Side-chain replacements in a minibinder for a CopC protein

The target is a CopC domain-containing protein from Deinococcaceae.

Target sequence: MRKILTLLTATLLSFALAHAELEKASPAEGAKIPAPRQVVLSFTEGVQVRFSTFKVYRVGDSGDRLKVNGLAGQLVTKVLDLKNDAASRADLGLVARTGTHDEVTLRLRSKLQPGAYVVMWKALSDDSHPVTGYYVFDVH

Starting binder: DEEAQREYRRQRLRKLAAIGGGPVTLDLAILDRLNLIERYYRAKARLAELRRSNDIDAERIRLYVEFLEVEIAESFEDVLEAYAAQ

This is the structural model for those sequences.
Amino acid sequence: MRKILTLLTATLLSFALAHAELEKASPAEGAKIPAPRQVVLSFTEGVQVRFSTFKVYRVGDSGDRLKVNGLAGQLVTKVLDLKNDAASRADLGLVARTGTHDEVTLRLRSKLQPGAYVVMWKALSDDSHPVTGYYVFDVH
Amino acid sequence: DEEAQREYRRQRLRKLAAIGGGPVTLDLAILDRLNLIERYYRAKARLAELRRSNDIDAERIRLYVEFLEVEIAESFEDVLEAYAAQ
């Protein structure tokens, strides 16, 4: 009885503080669209944006989805924690750079080449566990 | 957005106020400070863990801990001012 109650209490506390997971995105994952002006990401929890990382990079030419997603994952590993990479980025950074937001907006450069683009993040919520994720969209 | 954060806090306060009476505003202010303190100690524990594993995120969490320290200090002053205004 004591161990069951303790386990249940610990489980309930875990649900009270949850990781920020991506709920919705514009452009959506896998979208094939003209060059957008921004990326909007909606998270399941409030994101501490000042202590989070958000980036967009060009992966390369559009192509086979499995191959492009693999290349995108390799790129994320290489650049997600990279500092001083503004010149290499397709984004211009966050619109709101401080505070807690469940919706995050990145401005994009106005002259995006056609190709595959990766949206990547390391998002910090109040539970102090950053969550890493990424997805790809195509610009034609 | 700062306004969205303030609105969230107001909604939480209204929910708690619907449960109780009397000096509910002070009780809710204290509860908010206890929540900040809990987040602070949780972040400190995470920082210690990340430092032991030499995790690249240790610096990120250190900065978050420092931010929470300031938030706690400023929030305590707000409560004292509310008491003095009574």

All structures and outcomes here are computed predictions, and none has been verified by measurement.

Trial 1. What happens when binder arginine 39 changes to glycine, arginine 46 to histidine and isoleucine 56 to threonine?

Result: Predicted affinity decreases sharply, and no reliable pose emerges. Originally, Arg39 forms a salt bridge with target Asp126, Arg46 rests against target Ser128 and His129, and Ile56 meets target Asp81. Glycine cannot supply that bridge, though any of the replacements could contribute.

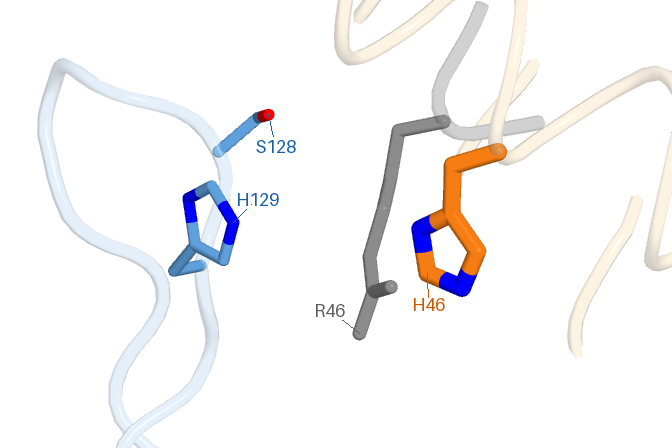
Binder arginine 46 to histidine near target Ser128 and His129, with the old side chain gray, the new one orange and target residues blue. Throughout, dashed lines are the polar contacts of just the one model drawn; a bond that most other predictions lack is treated as absent in the text.

Trial 2. How does the starting binder fare with arginine 46 to threonine and arginine 60 to lysine?

Result: It ranks far lower, with no dependable pose. Arg60 normally hydrogen-bonds to the target's Phe51 backbone and Thr53 and pairs with its Asp81. Lysine keeps the charge but lacks arginine's branched, hydrogen-bonding tip, a possible but untested cause.

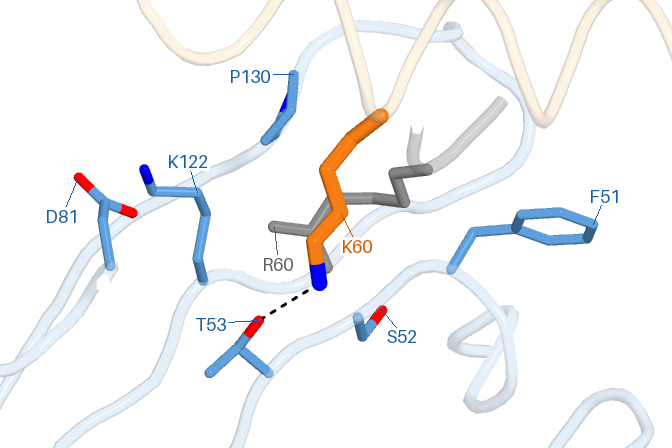
Arginine 60 to lysine near target Phe51, Thr53 and Asp81.

Trial 3. What follows from arginine 46 to phenylalanine and isoleucine 61 to phenylalanine?

Result: The modelled interface deteriorates severely, leaving the pose uncertain. Rigid rings may fit poorly where Ile61 meets target Leu124 or where Arg46 meets target Ser128 and His129.

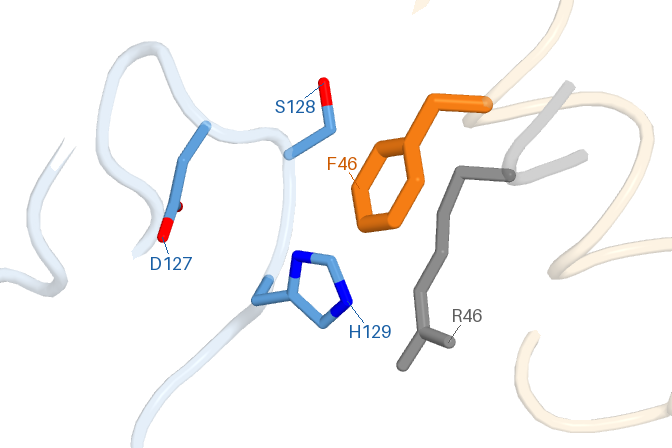
Arginine 46 to phenylalanine near target Ser128 and His129.

Trial 4. What about alanine 43 to leucine, arginine 46 to asparagine and tyrosine 64 to phenylalanine?

Result: These are predicted to diminish binding greatly, and no credible pose remains. Leucine adds bulk where Ala43 grazes target Ser128, asparagine shortens position 46, and Tyr64, which lies against target Gln48, Phe51 and Leu124, loses its hydroxyl. The effects cannot be separated.

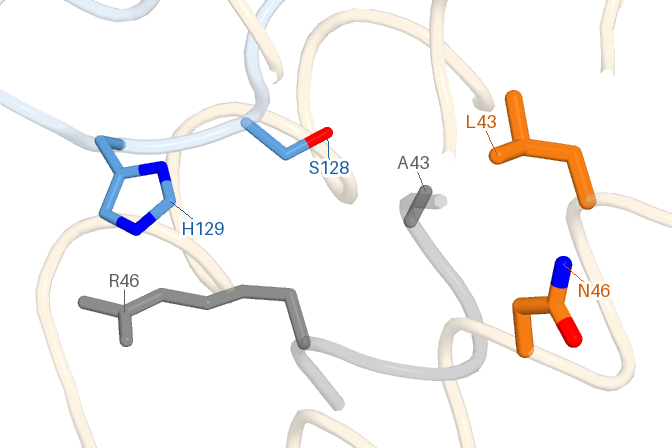
Arginine 46 to asparagine and alanine 43 to leucine near target Ser128 and His129.

Trial 5. How do glutamine 5 to aspartate and leucine 63 to glutamate perform?

Result: Predicted affinity is essentially unchanged, so the starting binder remains the running best. Unlike Gln5, Asp5 forms a salt bridge with target Arg50 and touches target Thr98. Glu63 lies against target Phe51 as leucine did, suggesting that this spot tolerates charge.

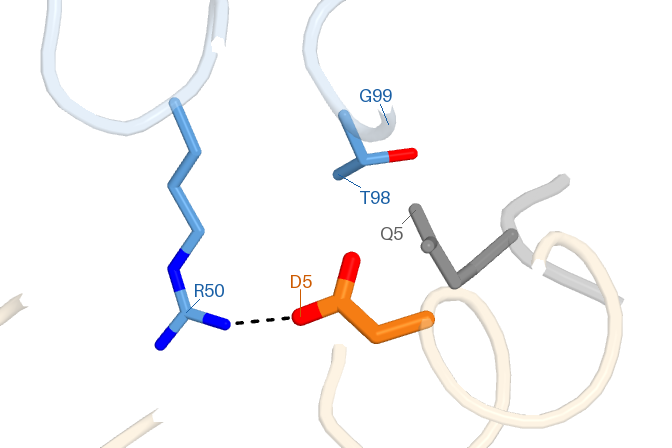
Glutamine 5 to aspartate near target Arg50 and Thr98.

Trial 6. What is the effect of tyrosine 8 to glutamate and glutamate 38 to tyrosine?

Result: The design ranks higher and becomes the running best. Glu38 had no lasting target contact, whereas Tyr38 settles against target Phe15, an aromatic pairing that plausibly helps. Position 8 makes no stable contact before or after, but may still contribute.

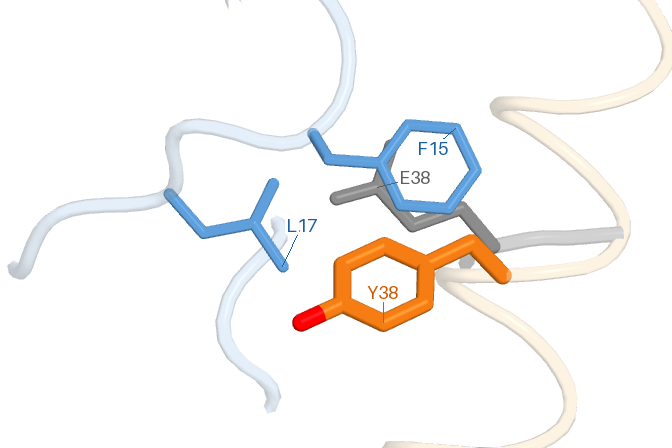
Glutamate 38 to tyrosine near target Phe15 and Leu17.

Trial 7. How does this running best respond to arginine 60 to phenylalanine and leucine 63 to serine?

Result: Predicted affinity decreases steeply, with no trustworthy pose. Phenylalanine cannot make Arg60's hydrogen bonds, and serine offers target Phe51 less surface than Leu63 does.

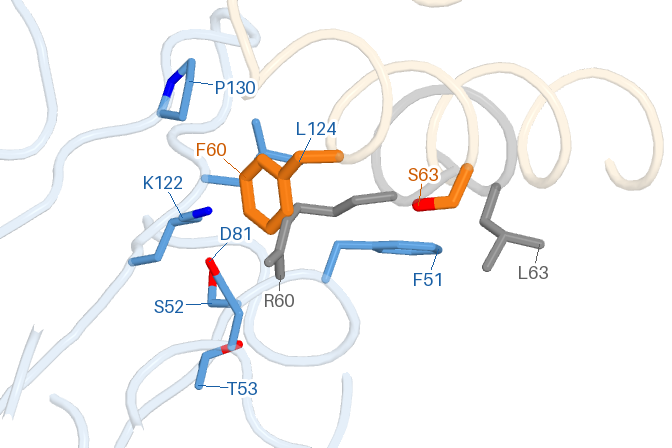
Arginine 60 to phenylalanine and leucine 63 to serine near target Phe51 and Thr53.

Trial 8. What comes of leucine 34 to methionine, arginine 39 to lysine and arginine 46 to alanine?

Result: The design ranks about level and is not kept. Lys39 preserves the salt bridge to target Asp126, while Met34 loses a faint contact with target Phe15. Ala46 only brushes target Ser128, so Arg46 appears dispensable, and its loss alone is unlikely to explain the earlier declines.

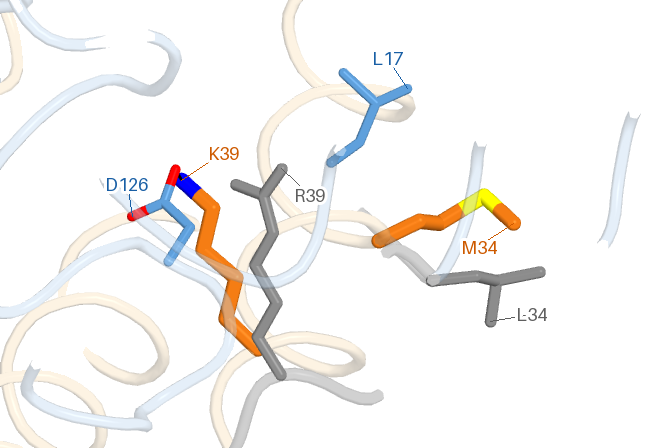
Arginine 39 to lysine and leucine 34 to methionine, with target Leu17 and Asp126.

Trial 9. What happens with arginine 46 to isoleucine and arginine 60 to methionine?

Result: The pair is predicted to diminish binding substantially. Ile46 retains the contacts with target Ser128 and His129. Met60 lies against target Phe51, Lys122, Leu124 and Pro130, but the hydrogen bonds to Phe51 and Thr53 vanish. Nonpolar packing seems a poor substitute for them.

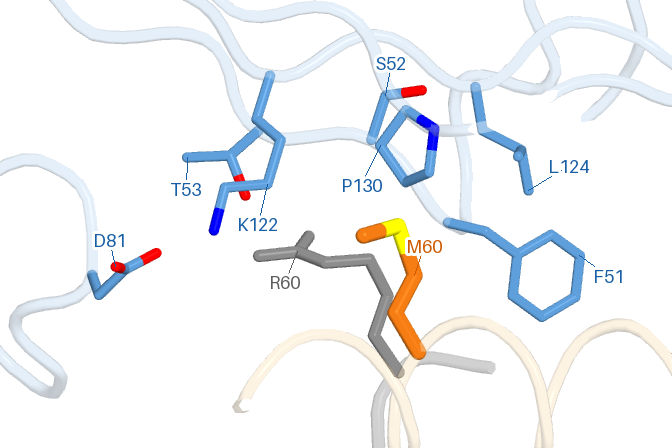
Arginine 60 to methionine near target Phe51, Thr53, Lys122 and Leu124.

Trial 10. How do leucine 34 to tyrosine and leucine 63 to valine fare?

Result: The modelled interface deteriorates. Val63 still meets target Phe51, and position 34 trades a faint contact with target Phe15 for one with target Leu8. Binder Tyr38 also loses its packing against Phe15, which may account for the decline.

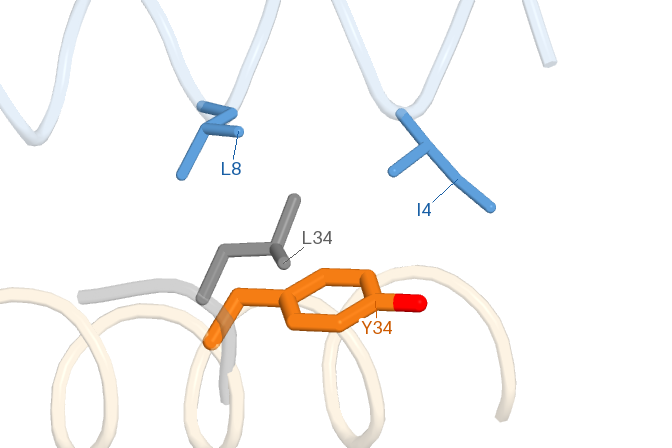
Leucine 34 to tyrosine near target Ile4 and Leu8.

Trial 11. What about aspartate 1 to methionine, leucine 31 to isoleucine and tyrosine 38 to arginine?

Result: This variant ranks lower. Met1 gains packing against target Thr98 and His101, but Ile31 loses leucine's contacts with target Leu7 and Thr11, and Arg38 leaves target Phe15, merely grazing Ala16. The lost packing probably outweighs the gain.

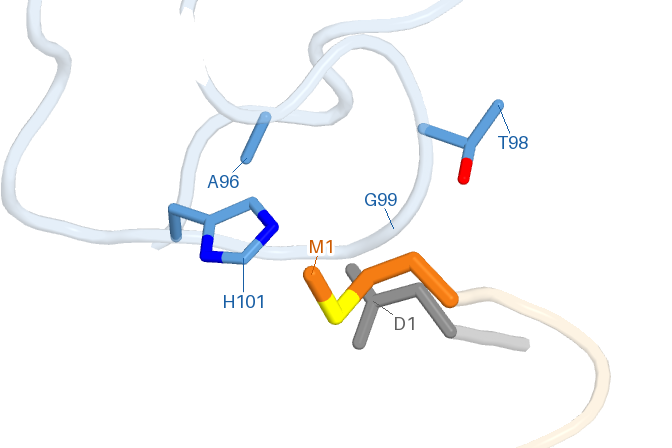
Aspartate 1 to methionine near target Thr98 and His101.

Trial 12. What follows from arginine 42 to isoleucine, arginine 60 to phenylalanine and leucine 63 to tryptophan?

Result: Predicted affinity decreases greatly, and the pose is unresolved. Arg42 has only marginal contacts in the running best, so likelier causes are the removal of Arg60's hydrogen bonds or crowding of target Phe51 by Trp63.

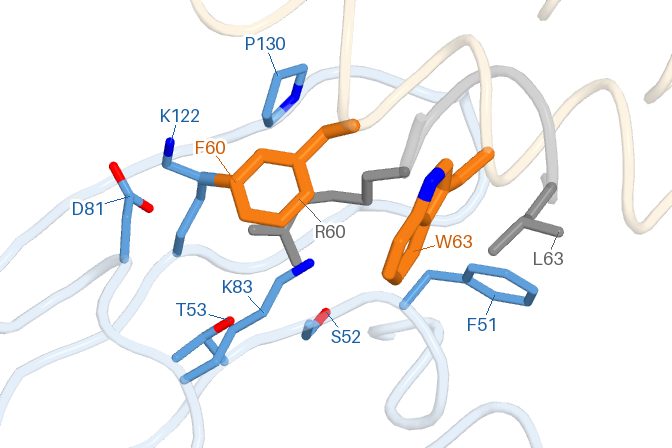
Arginine 60 to phenylalanine and leucine 63 to tryptophan near target Phe51 and Thr53.

Trial 13. What is the effect of arginine 12 to glutamate and tyrosine 64 to tryptophan?

Result: The modelled interface improves, and both replacements enter the running best. Trp64 keeps tyrosine's packing against target Gln48, Phe51 and Leu124 and adds a hydrogen bond to target Ser128. A broad ring bearing an NH donor seems to suit this partly polar patch. Position 12 has no lasting target contact either way, although an indirect effect is possible.

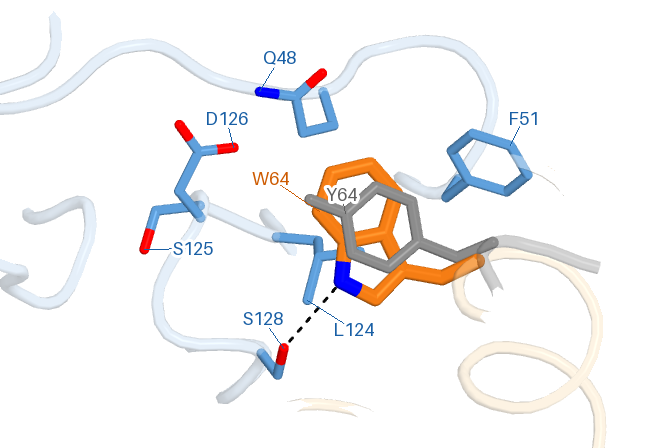
Tyrosine 64 to tryptophan among target Gln48, Phe51, Leu124 and Ser128.

Trial 14. How do arginine 60 to glycine and isoleucine 61 to glutamate perform?

Result: The design ranks far lower and has no reliable pose. Glycine removes Arg60's polar network and may loosen the binder's third helix. Glutamate puts a charge where Ile61 meets the target's nonpolar Leu124 and Pro130.

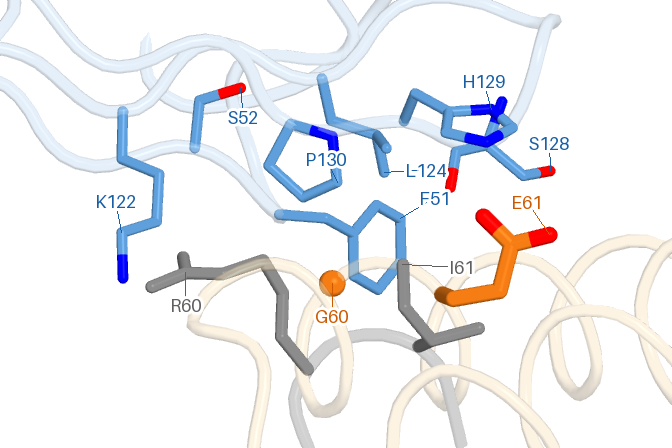
Arginine 60 to glycine and isoleucine 61 to glutamate near target Phe51, Leu124 and Pro130.

Trial 15. What comes of arginine 39 to lysine and arginine 42 to phenylalanine?

Result: Predicted affinity holds roughly steady, and the running best stands. Lys39 gives up contact with target Leu17 but maintains the bridge to target Asp126. Phe42 rests on Leu17 as arginine did, so its charge seems unnecessary.

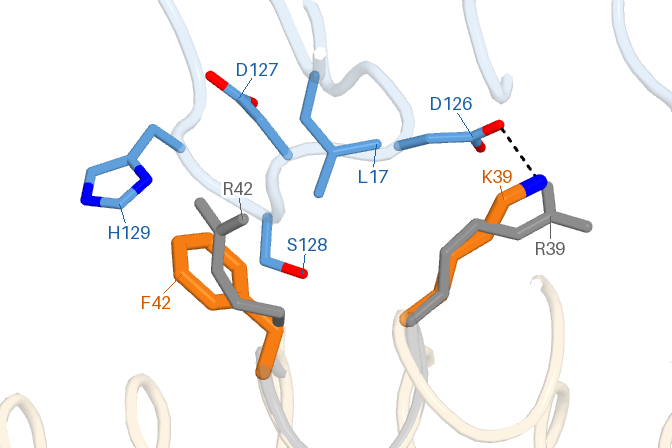
Arginine 39 to lysine and arginine 42 to phenylalanine near target Leu17 and Asp126.

Trial 16. What happens with leucine 34 to alanine, alanine 43 to serine and arginine 46 to leucine?

Result: The modelled interface deteriorates markedly. Ser43 gains a hydrogen bond to target Ser128, Leu46 retains arginine's partners, and Ala34 loses a faint contact. These local changes explain little, but the pose shifts, and binder Gln5 and Asn35 lose hydrogen bonds to the target backbone.

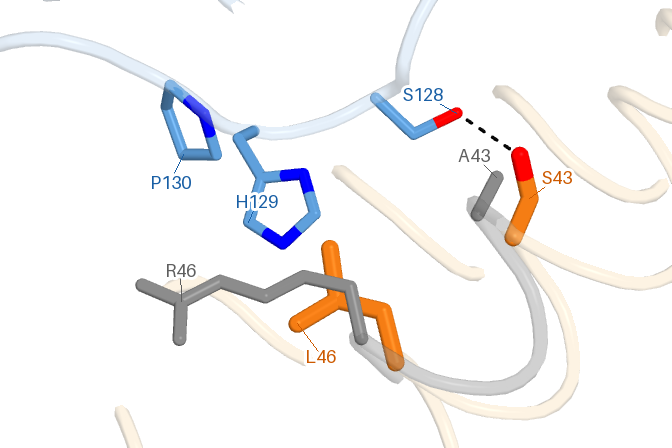
Arginine 46 to leucine and alanine 43 to serine near target Ser128 and His129.

Trial 17. How do aspartate 57 to glutamine and phenylalanine 67 to isoleucine fare?

Result: They are predicted to diminish binding severely, leaving no dependable pose. Neutral glutamine cannot reproduce the salt bridge from the binder's loop residue Asp57 to target Lys122, and isoleucine removes the ring resting on target Phe51. Either loss could matter.

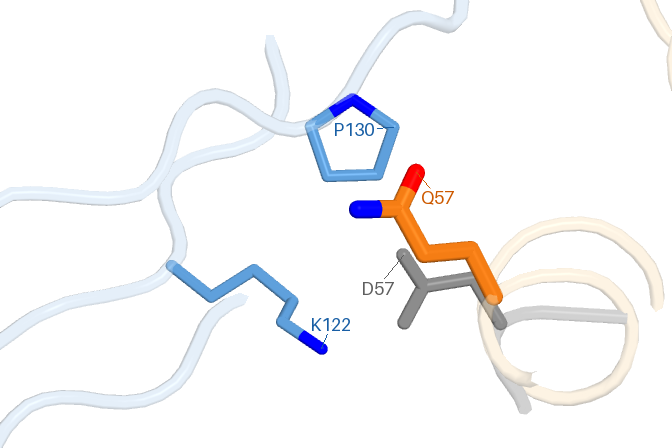
Aspartate 57 to glutamine near target Lys122 and Pro130.

Trial 18. What about arginine 39 to lysine, alanine 58 to valine and glutamate 74 to asparagine?

Result: Together they are predicted to boost binding and are carried into the running best. Lys39 keeps the bridge to target Asp126, while positions 58 and 74 have no stable target contact before or after. Binder Glu8 gains a hydrogen bond to target Thr98, but binder Glu2 loses a salt bridge to target Arg50. The contacts do not clearly explain the gain.

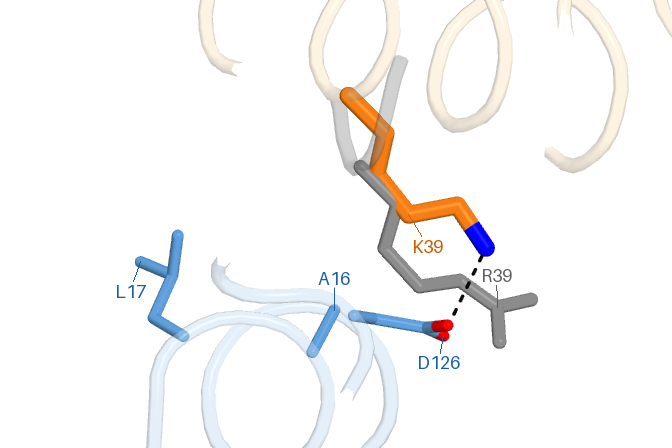
Arginine 39 to lysine near target Leu17 and Asp126.

Trial 19. What follows from lysine 39 to threonine, isoleucine 56 to histidine and aspartate 57 to tyrosine?

Result: Predicted affinity decreases sharply, with no credible pose. The replacements remove the charges that pair with target Asp126 and Lys122, a plausible cause, and also alter the packing against target Asp81.

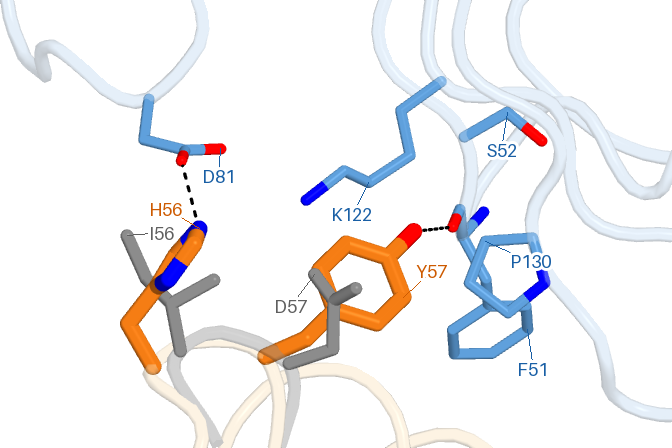
Aspartate 57 to tyrosine and isoleucine 56 to histidine near target Asp81 and Lys122.

The overall best design comes from trial 18 and ranks far higher than the start, with a confidently modelled interface. It carries Glu8, Glu12, Tyr38, Lys39, Val58, Trp64 and Asn74.

Final binder: DEEAQREERRQELRKLAAIGGGPVTLDLAILDRLNLIYKYYRAKARLAELRRSNDIDVERIRLWVEFLEVEIANSFEDVLEAYAAQ

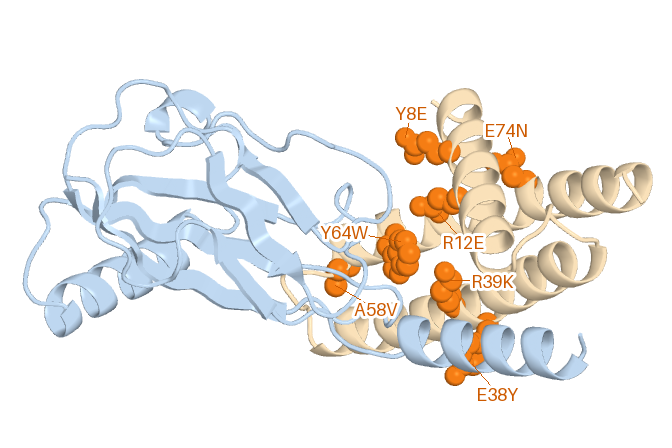
The final complex, with the target pale blue, the binder pale orange and side chains that differ from the start as orange spheres.

The predictions favor a binder that surrounds target Phe51 from its third helix. Arginine at binder position 60 supplies hydrogen bonds to the target's Phe51 backbone and Thr53 and a salt bridge to Asp81. Aromatic rings suit binder positions 64 and 67, with tryptophan at 64 also bonding to target Ser128. Binder Leu63 adds packing on Phe51, and Ile61 meets target Pro130.

Around this core, the predictions favor lysine or arginine at binder position 39 for target Asp126, aspartate at 57 for target Lys122, isoleucine at 56 beside target Asp81, and tyrosine at 38 near target Phe15 and Leu17. Binder position 42 tolerates phenylalanine, and 46 tolerates alanine, although every other variant at 46 ranks far lower.

They argue against replacing Arg60, removing the charge at 39 or 57, or putting a ring or charge at 61. Because replacements always come in groups, each preference is an inference, and added contacts alone do not guarantee higher predicted affinity.